The starting design is an antibody Fv directed at a DUF2845 domain-containing protein from an unclassified Pseudomonas. All structures and effects on binding described here are computed predictions, not measurements.

Target sequence: MKLNIWMIGVALMLAASGNDQASMRCASGLIDEGDTISAVVSRCGQPANRRVSAPAVNADGVQAYKSVTVEDWVYGPANGLYQYLRFIDGKLVSIRSARK

Starting design: VH: DVQLQESGPSLVKPSQTLSLTCSVTGDSLTLGLWSWIRKFPGNRLEYMGFVSSSGSTYYNPSLKSRISITRDTSKNQYYLDLNSVTTEDTATYYCANLILGYWGQGTLVTVSA VL: DIVLTQSPATLSVTPGNSVSLSCRASQSVENELHWYQQKSHESPRLLIKYASIRLSGIPSRFSGSGSGTDFTLSINSVETEDFGMYFCQQDFIKPFTFGGGTKLEIK

Co-folded model of the target and the binder:
């Protein structure tokens, strides 16, 4: 009875397209928000797609105030599931899964 | 430009809950890791934990079961609750985004009978 | 937990001289070591990230070096505005940790 209510609630939450999540299971373990790029590669391997946005710089070549590298990675598909990771200054800050 | 500001009581009695608010302007809580850090008398810094864009949390194991970090994205605020405080919790408390290098000004909280 | 050991605890220097501050990690943190300055009644100020990358607005007399377990913050020709506390911080492994600090004071 309790498990059925929980499964219905979980299914409704998962029925929303594209969900943020705190962690992701990879072949060699879990990754979590706050993990480094090297930890993610160690556990999940190389992504299928990787986009890197370098920090902005001024005309004098100095890095703009508080500008940092942003990376967007795609894993999958695995059974139709894609996972989208965002790194800010080398740290995993977002994991979003979606089906296409 | 991003600004963080701590608010809350400066004095808390032992065994009570210390509750602080961080107000963030110039950026949205929907991206990044939003942290609490404290500095004890004697200049020791301790990382307490964060709340993420998904609302998930990380807590330093040294504070396990006593700490809660929550957020309200509609107010662009995040919060610290530290339960069952003792005089050893007397410190200056900072809210921060360490990845982006943003820090609040800090607020001294004294735990005293 | 990764312990960061800073030495010396206090460093007395005459302005104009150069100094080096040490931070040693109990295990490798790769290059995930950052340096902060904190003056009295102020918030910590990030000086150097990833061991050696100086942030915008930080004077060129500050530099950082090292990797793995041994890191150094160097201040060439110390100025009076440089006196205060210096902390190293790692974010390689949770919980993130800070060093005990080095106090830079006028001789």
């Amino acid at each position: 009875m309790k498990l059925n209510i929980w499964m219905i609630g979980v299914a409704l939450m998962l029925a929303a397209s594209g969900n943020d999540q705190a962690s992701m299971r990879c072949a060699s373990g879990l990754i979590d928000e706050g993990d480094t790029i090297s930890a993610v590669v160690s556990r999940c391997g190389q992504p299928a797609n990787r986009r890197v946005s370098a920090p902005a710089v001024n005309a004098d070549g100095v890095q703009a105030y508080k500008s940092v590298t942003v990376e967007d990675w795609v894993y999958g598909p695995a059974n139709g599931l894609y996972q989208y990771l965002r790194f800010i200054d080398g740290k995993l800050v977002s994991i979003r899964s979606a089906r296409k | 430009d991003v600004q963080l500001q701590e608010s809350g009581p400066s004095l808390v009695k032992p065994s009570q809950t210390l509750s602080l608010t961080c107000s963030v302007t110039g950026d949205s809580l929907t991206l990044g890791l939003w942290s609490w850090i404290r500095k004890f008398p004697g200049n020791r810094l301790e990382y307490m934990g964060f709340v993420s864009s998904s609302g998930s949390t990380y807590y330093n194991p040294s504070l396990k079961s006593r700490i809660s970090i929550t957020r309200d994205t509609s107010k662009n605020q995040y919060y610290l609750d530290l339960n069952s405080v003792t005089t050893e919790d007397t410190a200056t408390y900072y809210c921060a985004n360490l990845i982006l290098g943003y820090w609040g000004q800090g607020t001294l909280v004294t735990v005293s009978a | 937990d990764i312990v960061l050991t800073q030495s010396p605890a206090t460093l007395s220097v005459t302005p104009g001289n150069s100094v080096s501050l040490s931070c040693r990690a109990s295990q490798s943190v790769e290059n995930e070591l950052h340096w902060y300055q904190q003056k009295s009644h102020e918030s910590p100020r990030l000086l150097i990230k990833y061991a050696s990358i100086r942030l915008s607005g930080i004077p060129s007399r500050f530099s950082g070096s090292g990797s793995g377990t041994d890191f150094t913050l160097s201040i060439n020709s110390v100025e009076t505005e440089d006196f205060g506390m210096y902390f190293c911080q790692q974010d390689f492994i949770k919980p993130f940790t800070f060093g005990g600090g080095t106090k830079l004071e006028i001789k």

Numbering runs sequentially along each chain, not by an antibody scheme. Heavy-chain Leu31, Leu33, Ile99 and Leu100 cover a hydrophobic patch formed by target Val68, Ile88 and Val93, while heavy-chain Ser52 and Ser54 hydrogen-bond to target Glu33. The light chain supplies charges: its Glu32 and Asp91 pair with target Lys91, and its framework Lys49 with target Asp89.

## Trial 1

Light-chain Glu32 to Asp and Lys49 to Gly are tried together, and predicted binding deteriorates sharply relative to the starting design. The old side chains form salt bridges with target Lys91 and Asp89, respectively. The variant cannot be placed reliably, so its contacts are unknown, but shortening one charged group and deleting the other plausibly weakens both pairings. The starting design remains the current lead.

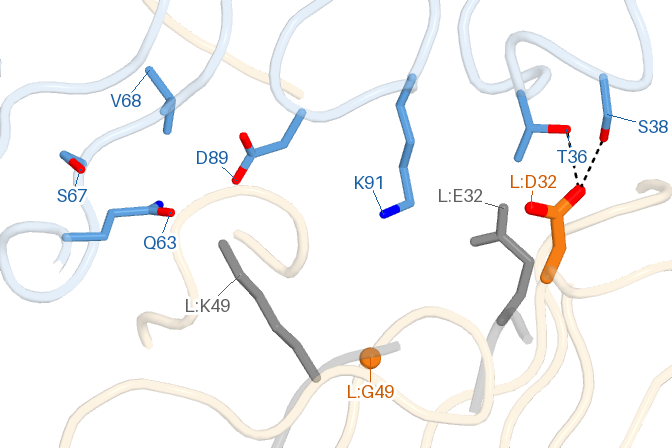
Light-chain Glu32 to Asp and Lys49 to Gly, with old side chains gray, new ones orange and target residues, including Asp89 and Lys91, blue. Dashes in these pictures mark polar contacts in a single prediction; the discussion ignores those that don't recur across predictions.

## Trial 2

With heavy-chain Leu31 to Gly and light-chain Glu32 to Asp, the modelled hold on the target is firmer than the current lead's. Gly31 only grazes target Ile88, where leucine packs, and the aspartate trades the bridge to target Lys91 for a faint touch on Thr36. These thinner contacts do not explain the gain. Both changes carry forward, and Lys49 to Gly becomes the likelier cause of the previous loss.

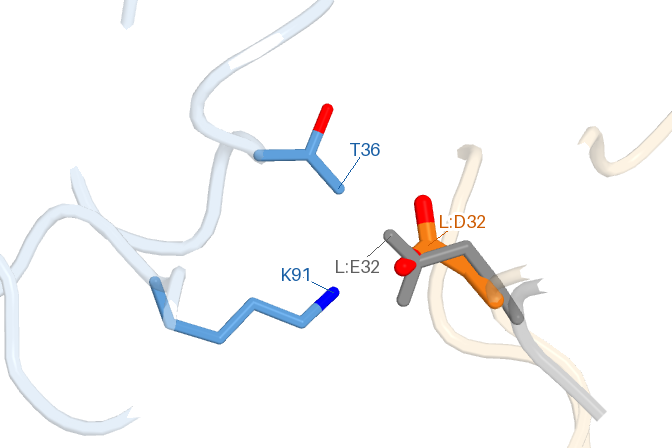
Light-chain Glu32 to Asp, beside target Thr36 and Lys91.

## Trial 3

For heavy-chain Leu33 to Phe and light-chain Phe96 to Trp, the predicted interface is likely on a par with the current lead's. Phe33 keeps leucine's contact with target Val93 and adds Glu33 and Gly34, while Trp96 rests more fully on Gly34. Heavy-chain Phe50 loses target Glu33, which may offset the additions. Neither change is kept.

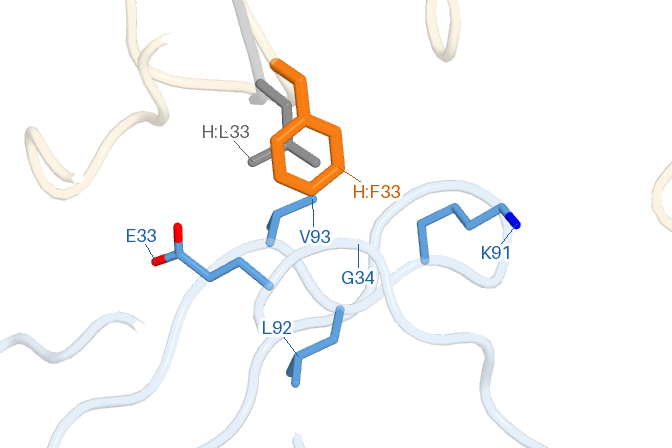
Heavy-chain Leu33 to Phe, among target Glu33, Gly34 and Val93.

## Trial 4

Heavy-chain Leu29 to Ile joins light-chain Ile93 to Thr and Phe96 to Trp, and predicted binding improves. The first two positions make no lasting target contact before or after. The larger Trp96 ring lies against target Gly34, which phenylalanine only brushes. Glycine leaves its backbone accessible to a flat ring, but the credit cannot be assigned to one change. All three enter the current lead.

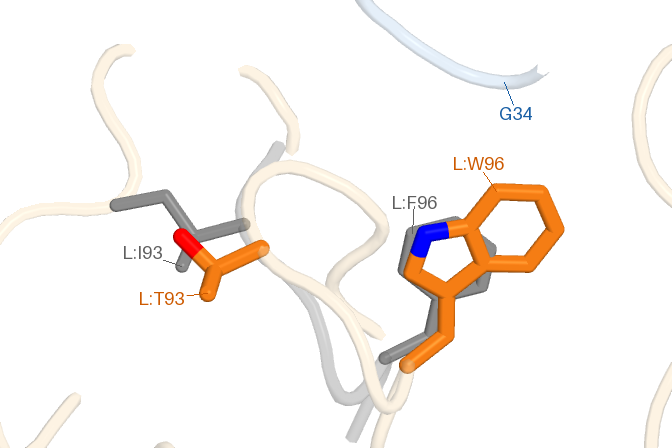
Light-chain Phe96 to Trp and Ile93 to Thr, with target Gly34.

## Trial 5

Judged against the current lead, heavy-chain Ile99 to Phe with light-chain Lys49 to Arg gives a looser predicted hold. Arginine preserves the packing and salt bridge with target Asp89. Phe99 stays on target Lys91 but exchanges Ile88 for Val93, and light-chain Glu30 loses a hydrogen bond to target Ser38. The ring may fit this patch less well than an aliphatic side chain. Both changes are dropped.

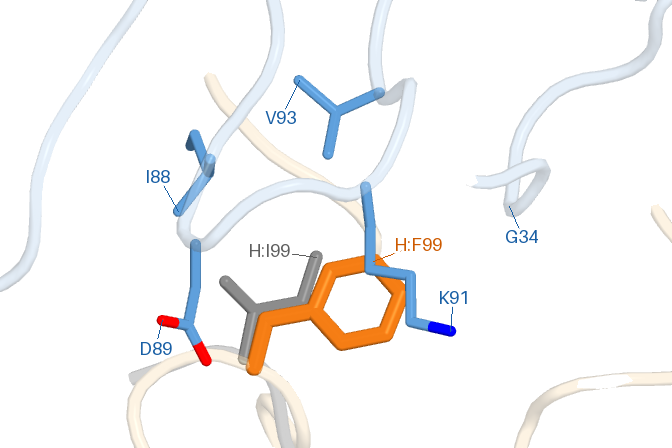
Heavy-chain Ile99 to Phe, near target Ile88, Lys91 and Val93.

## Trial 6

With heavy-chain Phe50 to Pro and Ser54 to Gly, the computed interface is likely far worse than the current lead's. Target Glu33 loses the Phe50 packing and its hydrogen bonds from heavy-chain Ser54 and Ser56. Stripping partners from a carboxylate is probably costly, and proline may also distort the binder's strand. New light-chain contacts, including a bridge from Lys94 to target Asp35, do not compensate. The current lead stands.

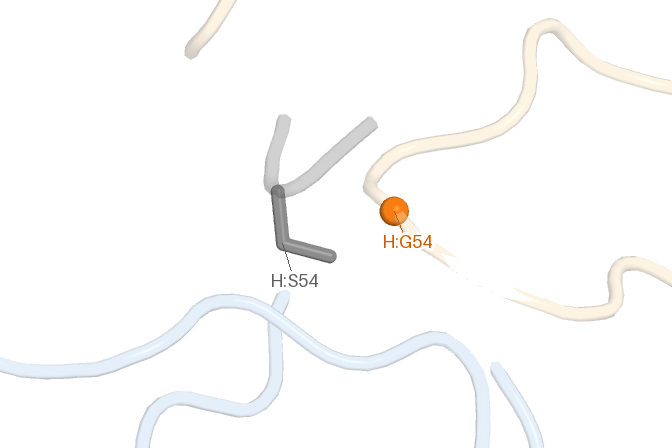
Heavy-chain Ser54 to Gly, with the old binder laid onto the new pose and no target residue close enough to draw.

## Trial 7

Light-chain Asn31 to Asp, Asp32 to His and Trp96 to Tyr come together, and predicted binding deteriorates. Position 31 stays off the target. Histidine rests on target Thr36, giving up the bridge to Lys91 that aspartate makes in the current lead, and Tyr96 replaces packing on target Gly34 with a hydrogen bond to its backbone. The lost charge and smaller ring may both contribute. None is retained.

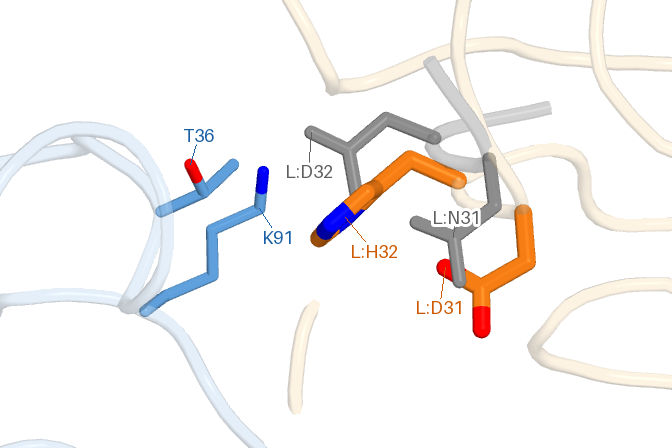
Light-chain Asp32 to His and Asn31 to Asp, with target Thr36 and Lys91.

## Trial 8

Heavy-chain Ile99 to Leu and Tyr102 to Val, with light-chain Ser56 to Glu, leave the modelled hold about as firm as the current lead's. Leu99 covers target Ile88 and Lys91 as isoleucine does, suggesting that either shape serves. Position 102 moves from target Tyr65 to Lys66, while Glu56, unlike serine, reaches target Ala64 and Tyr65. The rearrangement brings no clear net benefit and is not adopted.

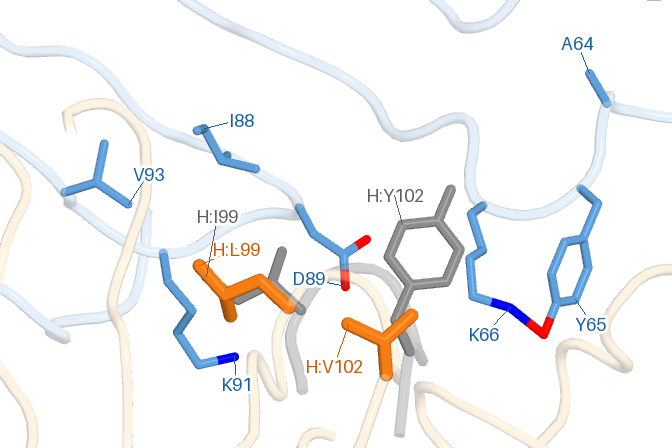
Heavy-chain Ile99 to Leu and Tyr102 to Val, with target Tyr65, Lys66, Ile88 and Lys91.

## Trial 9

For heavy-chain Ser54 to Pro and Leu100 to Glu, the predicted interface is likely much poorer than the current lead's. Proline cannot donate serine's hydrogen bond to target Glu33, and glutamate abandons leucine's packing on target Val68, a nonpolar surface ill suited to a charge. Light-chain Asp32 also loses its bridge to target Lys91. Either change could be responsible, and both are discarded.

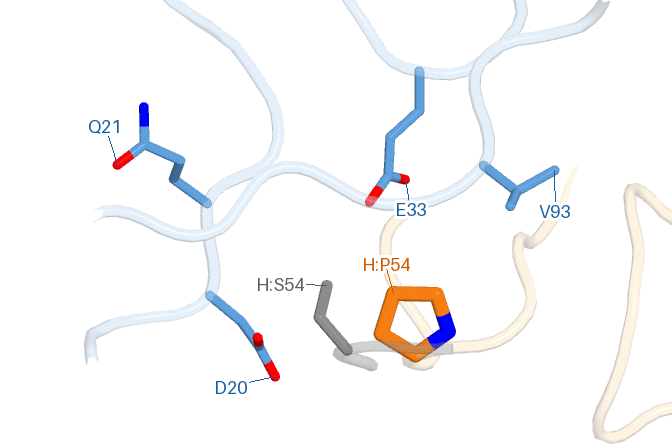
Heavy-chain Ser54 to Pro, near target Asp20, Glu33 and Val93.

## Trial 10

Heavy-chain Gly32 to Leu accompanies light-chain Glu30 to Thr and Ser56 to Arg, and predicted binding is essentially unchanged. Leu32 packs against target Ile88, which glycine only skims. Thr30 swaps a hydrogen bond for packing at target Ser38, and Arg56 newly bonds to the backbone of target Gln63. Heavy-chain Leu33 and Leu100 meanwhile lose target Val93 and Val68, so gains and losses may cancel. The current lead stays.

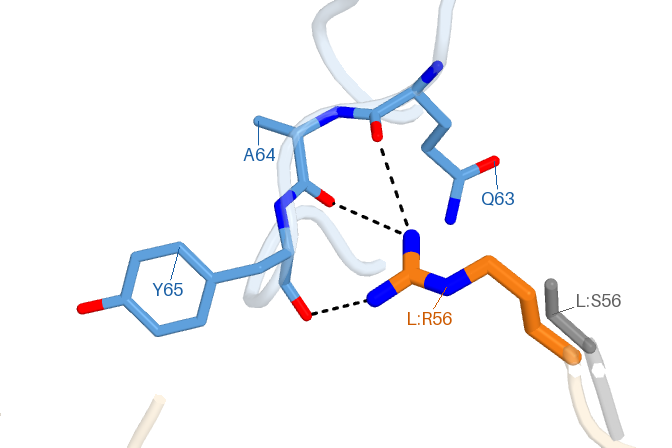
Light-chain Ser56 to Arg beside target Gln63, Ala64 and Tyr65, with the old binder laid onto the new pose.

## Trial 11

With heavy-chain Leu33 to Ile and Ser54 to Tyr, the expected hold is looser than the current lead's. Ile33 retains target Val93 and adds Glu33. Tyr54 lies against target Asp20 and Ser94 but forfeits serine's hydrogen bond to Glu33, perhaps because its hydroxyl sits too far out. The bridge from light-chain Asp32 to target Lys91 disappears too. Neither change carries forward.

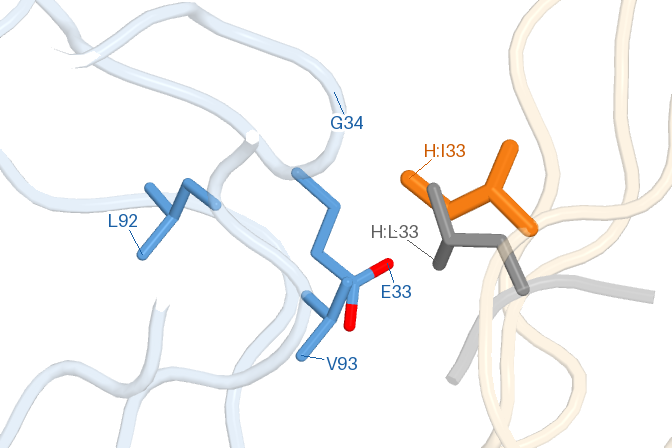
Heavy-chain Leu33 to Ile, with target Glu33, Gly34 and Val93.

## Trial 12

For heavy-chain Phe50 to Leu and light-chain Leu55 to Glu, the computed interface is likely better than the current lead's. Leu50 gives up the ring's contact with target Glu33, while Glu55 forms a salt bridge with target Lys66 from a previously idle position. The pose shifts: heavy-chain Leu33 gains target Gly34 and Lys91, and light-chain Asp32 loses its bridge to that lysine. The new charge pair and the reseating may both help. Both changes join the current lead.

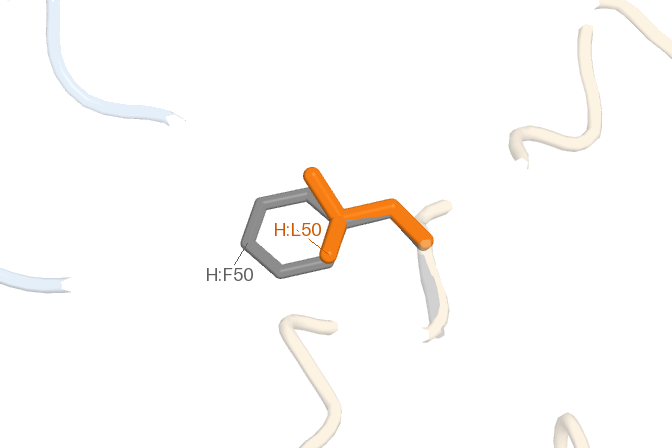
Heavy-chain Phe50 to Leu, with the old binder laid onto the new pose and no target residue near enough to draw.

## Trial 13

Heavy-chain Leu50 to Phe is combined with light-chain Asp32 to Tyr and Trp96 to Tyr, and predicted binding deteriorates greatly. Phe50 regains target Glu33. Tyr32 exchanges a hydrogen bond to target Thr36 for one to the Gly90 backbone, and Tyr96 trades packing on target Gly34 for bonds to its backbone and to Lys91. The pose shifts again, taking heavy-chain Leu33 off target Gly34 and Lys91. That loss, or removing an acid near the lysine, may outweigh the new bonds. The current lead is retained.

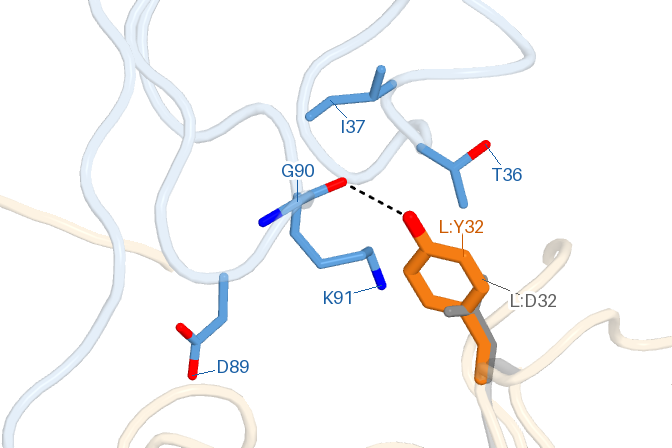
Light-chain Asp32 to Tyr near target Thr36, Gly90 and Lys91, with the old binder laid onto the new pose.

## Trial 14

Judged against the current lead, heavy-chain Leu33 to Ile with light-chain Tyr50 to Ala and Asp91 to Ser gives a far looser modelled hold. Ile33 touches target Glu33 in place of Gly34, Lys91 and Val93. Alanine loses tyrosine's contacts with target Asp89 and Gly90, and serine offers target Lys91 hydrogen bonds instead of a salt bridge. All three thin the contacts around that lysine, which probably explains the drop. None is kept.

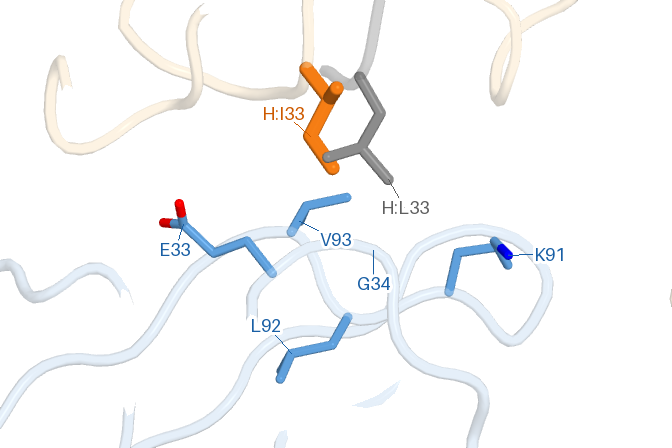
Heavy-chain Leu33 to Ile, among target Glu33, Gly34, Lys91 and Val93.

## Trial 15

With heavy-chain Ser56 to Ala and light-chain Asp91 to Glu, the predicted interface is likely about equal to the current lead's. Glutamate lets go of target Thr36 but keeps the bridge to Lys91, suggesting that charge matters more here than length. Alanine loses serine's hydrogen bond to target Glu33 and most of its contact with Ala22, at no evident net cost. The current lead is unchanged.

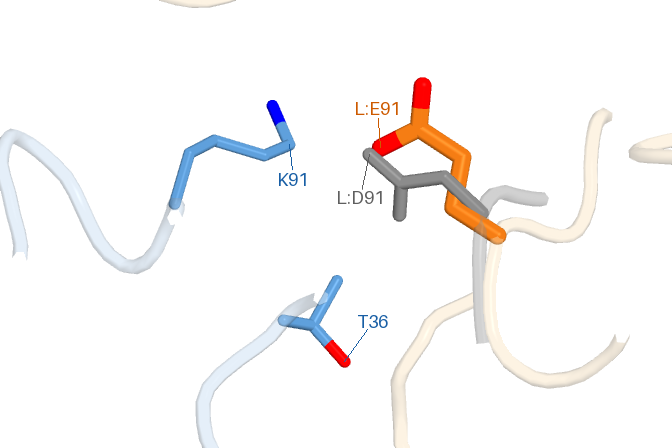
Light-chain Asp91 to Glu, beside target Thr36 and Lys91.

## Trial 16

Heavy-chain Gly101 to Pro is paired with light-chain Ser56 to Asp, and predicted binding stays much the same. Proline, like glycine, only brushes target Lys66. Aspartate loses serine's contact with target Tyr65, and light-chain Lys49 no longer packs against target Asp89. Both altered positions appear peripheral, and neither change is adopted.

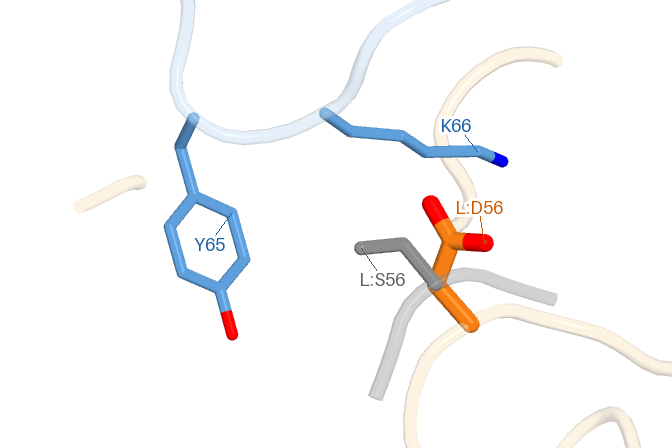
Light-chain Ser56 to Asp, near target Tyr65 and Lys66.

## What the predictions favor

The best design overall comes from trial 12 and is predicted to bind far better than the start, with a confidently modelled interface. It carries heavy-chain Leu29 to Ile, Leu31 to Gly and Phe50 to Leu, plus light-chain Glu32 to Asp, Leu55 to Glu, Ile93 to Thr and Phe96 to Trp.

Final design: VH: DVQLQESGPSLVKPSQTLSLTCSVTGDSITGGLWSWIRKFPGNRLEYMGLVSSSGSTYYNPSLKSRISITRDTSKNQYYLDLNSVTTEDTATYYCANLILGYWGQGTLVTVSA VL: DIVLTQSPATLSVTPGNSVSLSCRASQSVENDLHWYQQKSHESPRLLIKYASIRESGIPSRFSGSGSGTDFTLSINSVETEDFGMYFCQQDFTKPWTFGGGTKLEIK

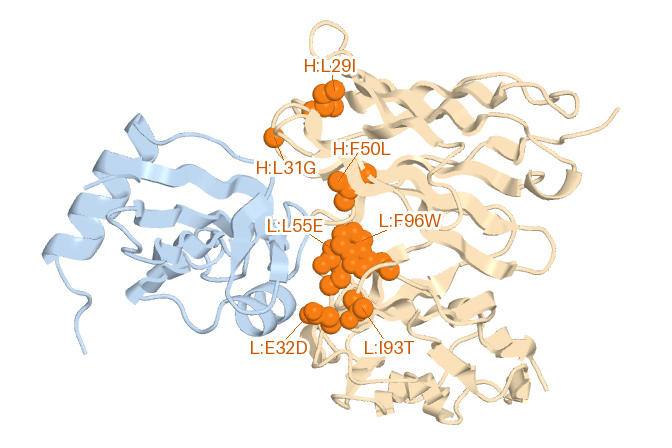
The whole final complex, with the target pale blue, the binder pale orange and side chains that differ from the start as orange spheres.

Because every trial combines changes, preferences at single positions are inferences. On the heavy chain, the predictions favor aliphatic side chains over target Val68, Ile88, Val93 and the stem of Lys91: leucine at 33 and 100, and isoleucine or leucine at 99. They also favor small hydrogen-bond donors around target Glu33, supplied by heavy-chain Ser52 and Ser54, while the neighboring Ser56 looks more dispensable.

On the light chain, they favor complementary charges: an acid at 91 for target Lys91, lysine at 49 for target Asp89, and glutamate at 55 for target Lys66, the last alongside heavy-chain Leu50. Light-chain Asp32 suits target Thr36, and light-chain Tyr50 and Trp96 lay rings against target Gly90 and Gly34. In the final model, light-chain Phe92 also covers the target helix around Ala39, and light-chain Lys94 pairs with target Asp32 and Asp35. Light-chain position 56 appears to tolerate either charge.

The predictions disfavor variants that replace heavy-chain Ser54, or that put proline at heavy-chain 50, a ring at 99 or a charge at 100. The same holds for those that remove the charge at light-chain 32, 49 or 91, or shrink light-chain Tyr50 or Trp96. Extra contacts bring little predicted benefit when they displace this core.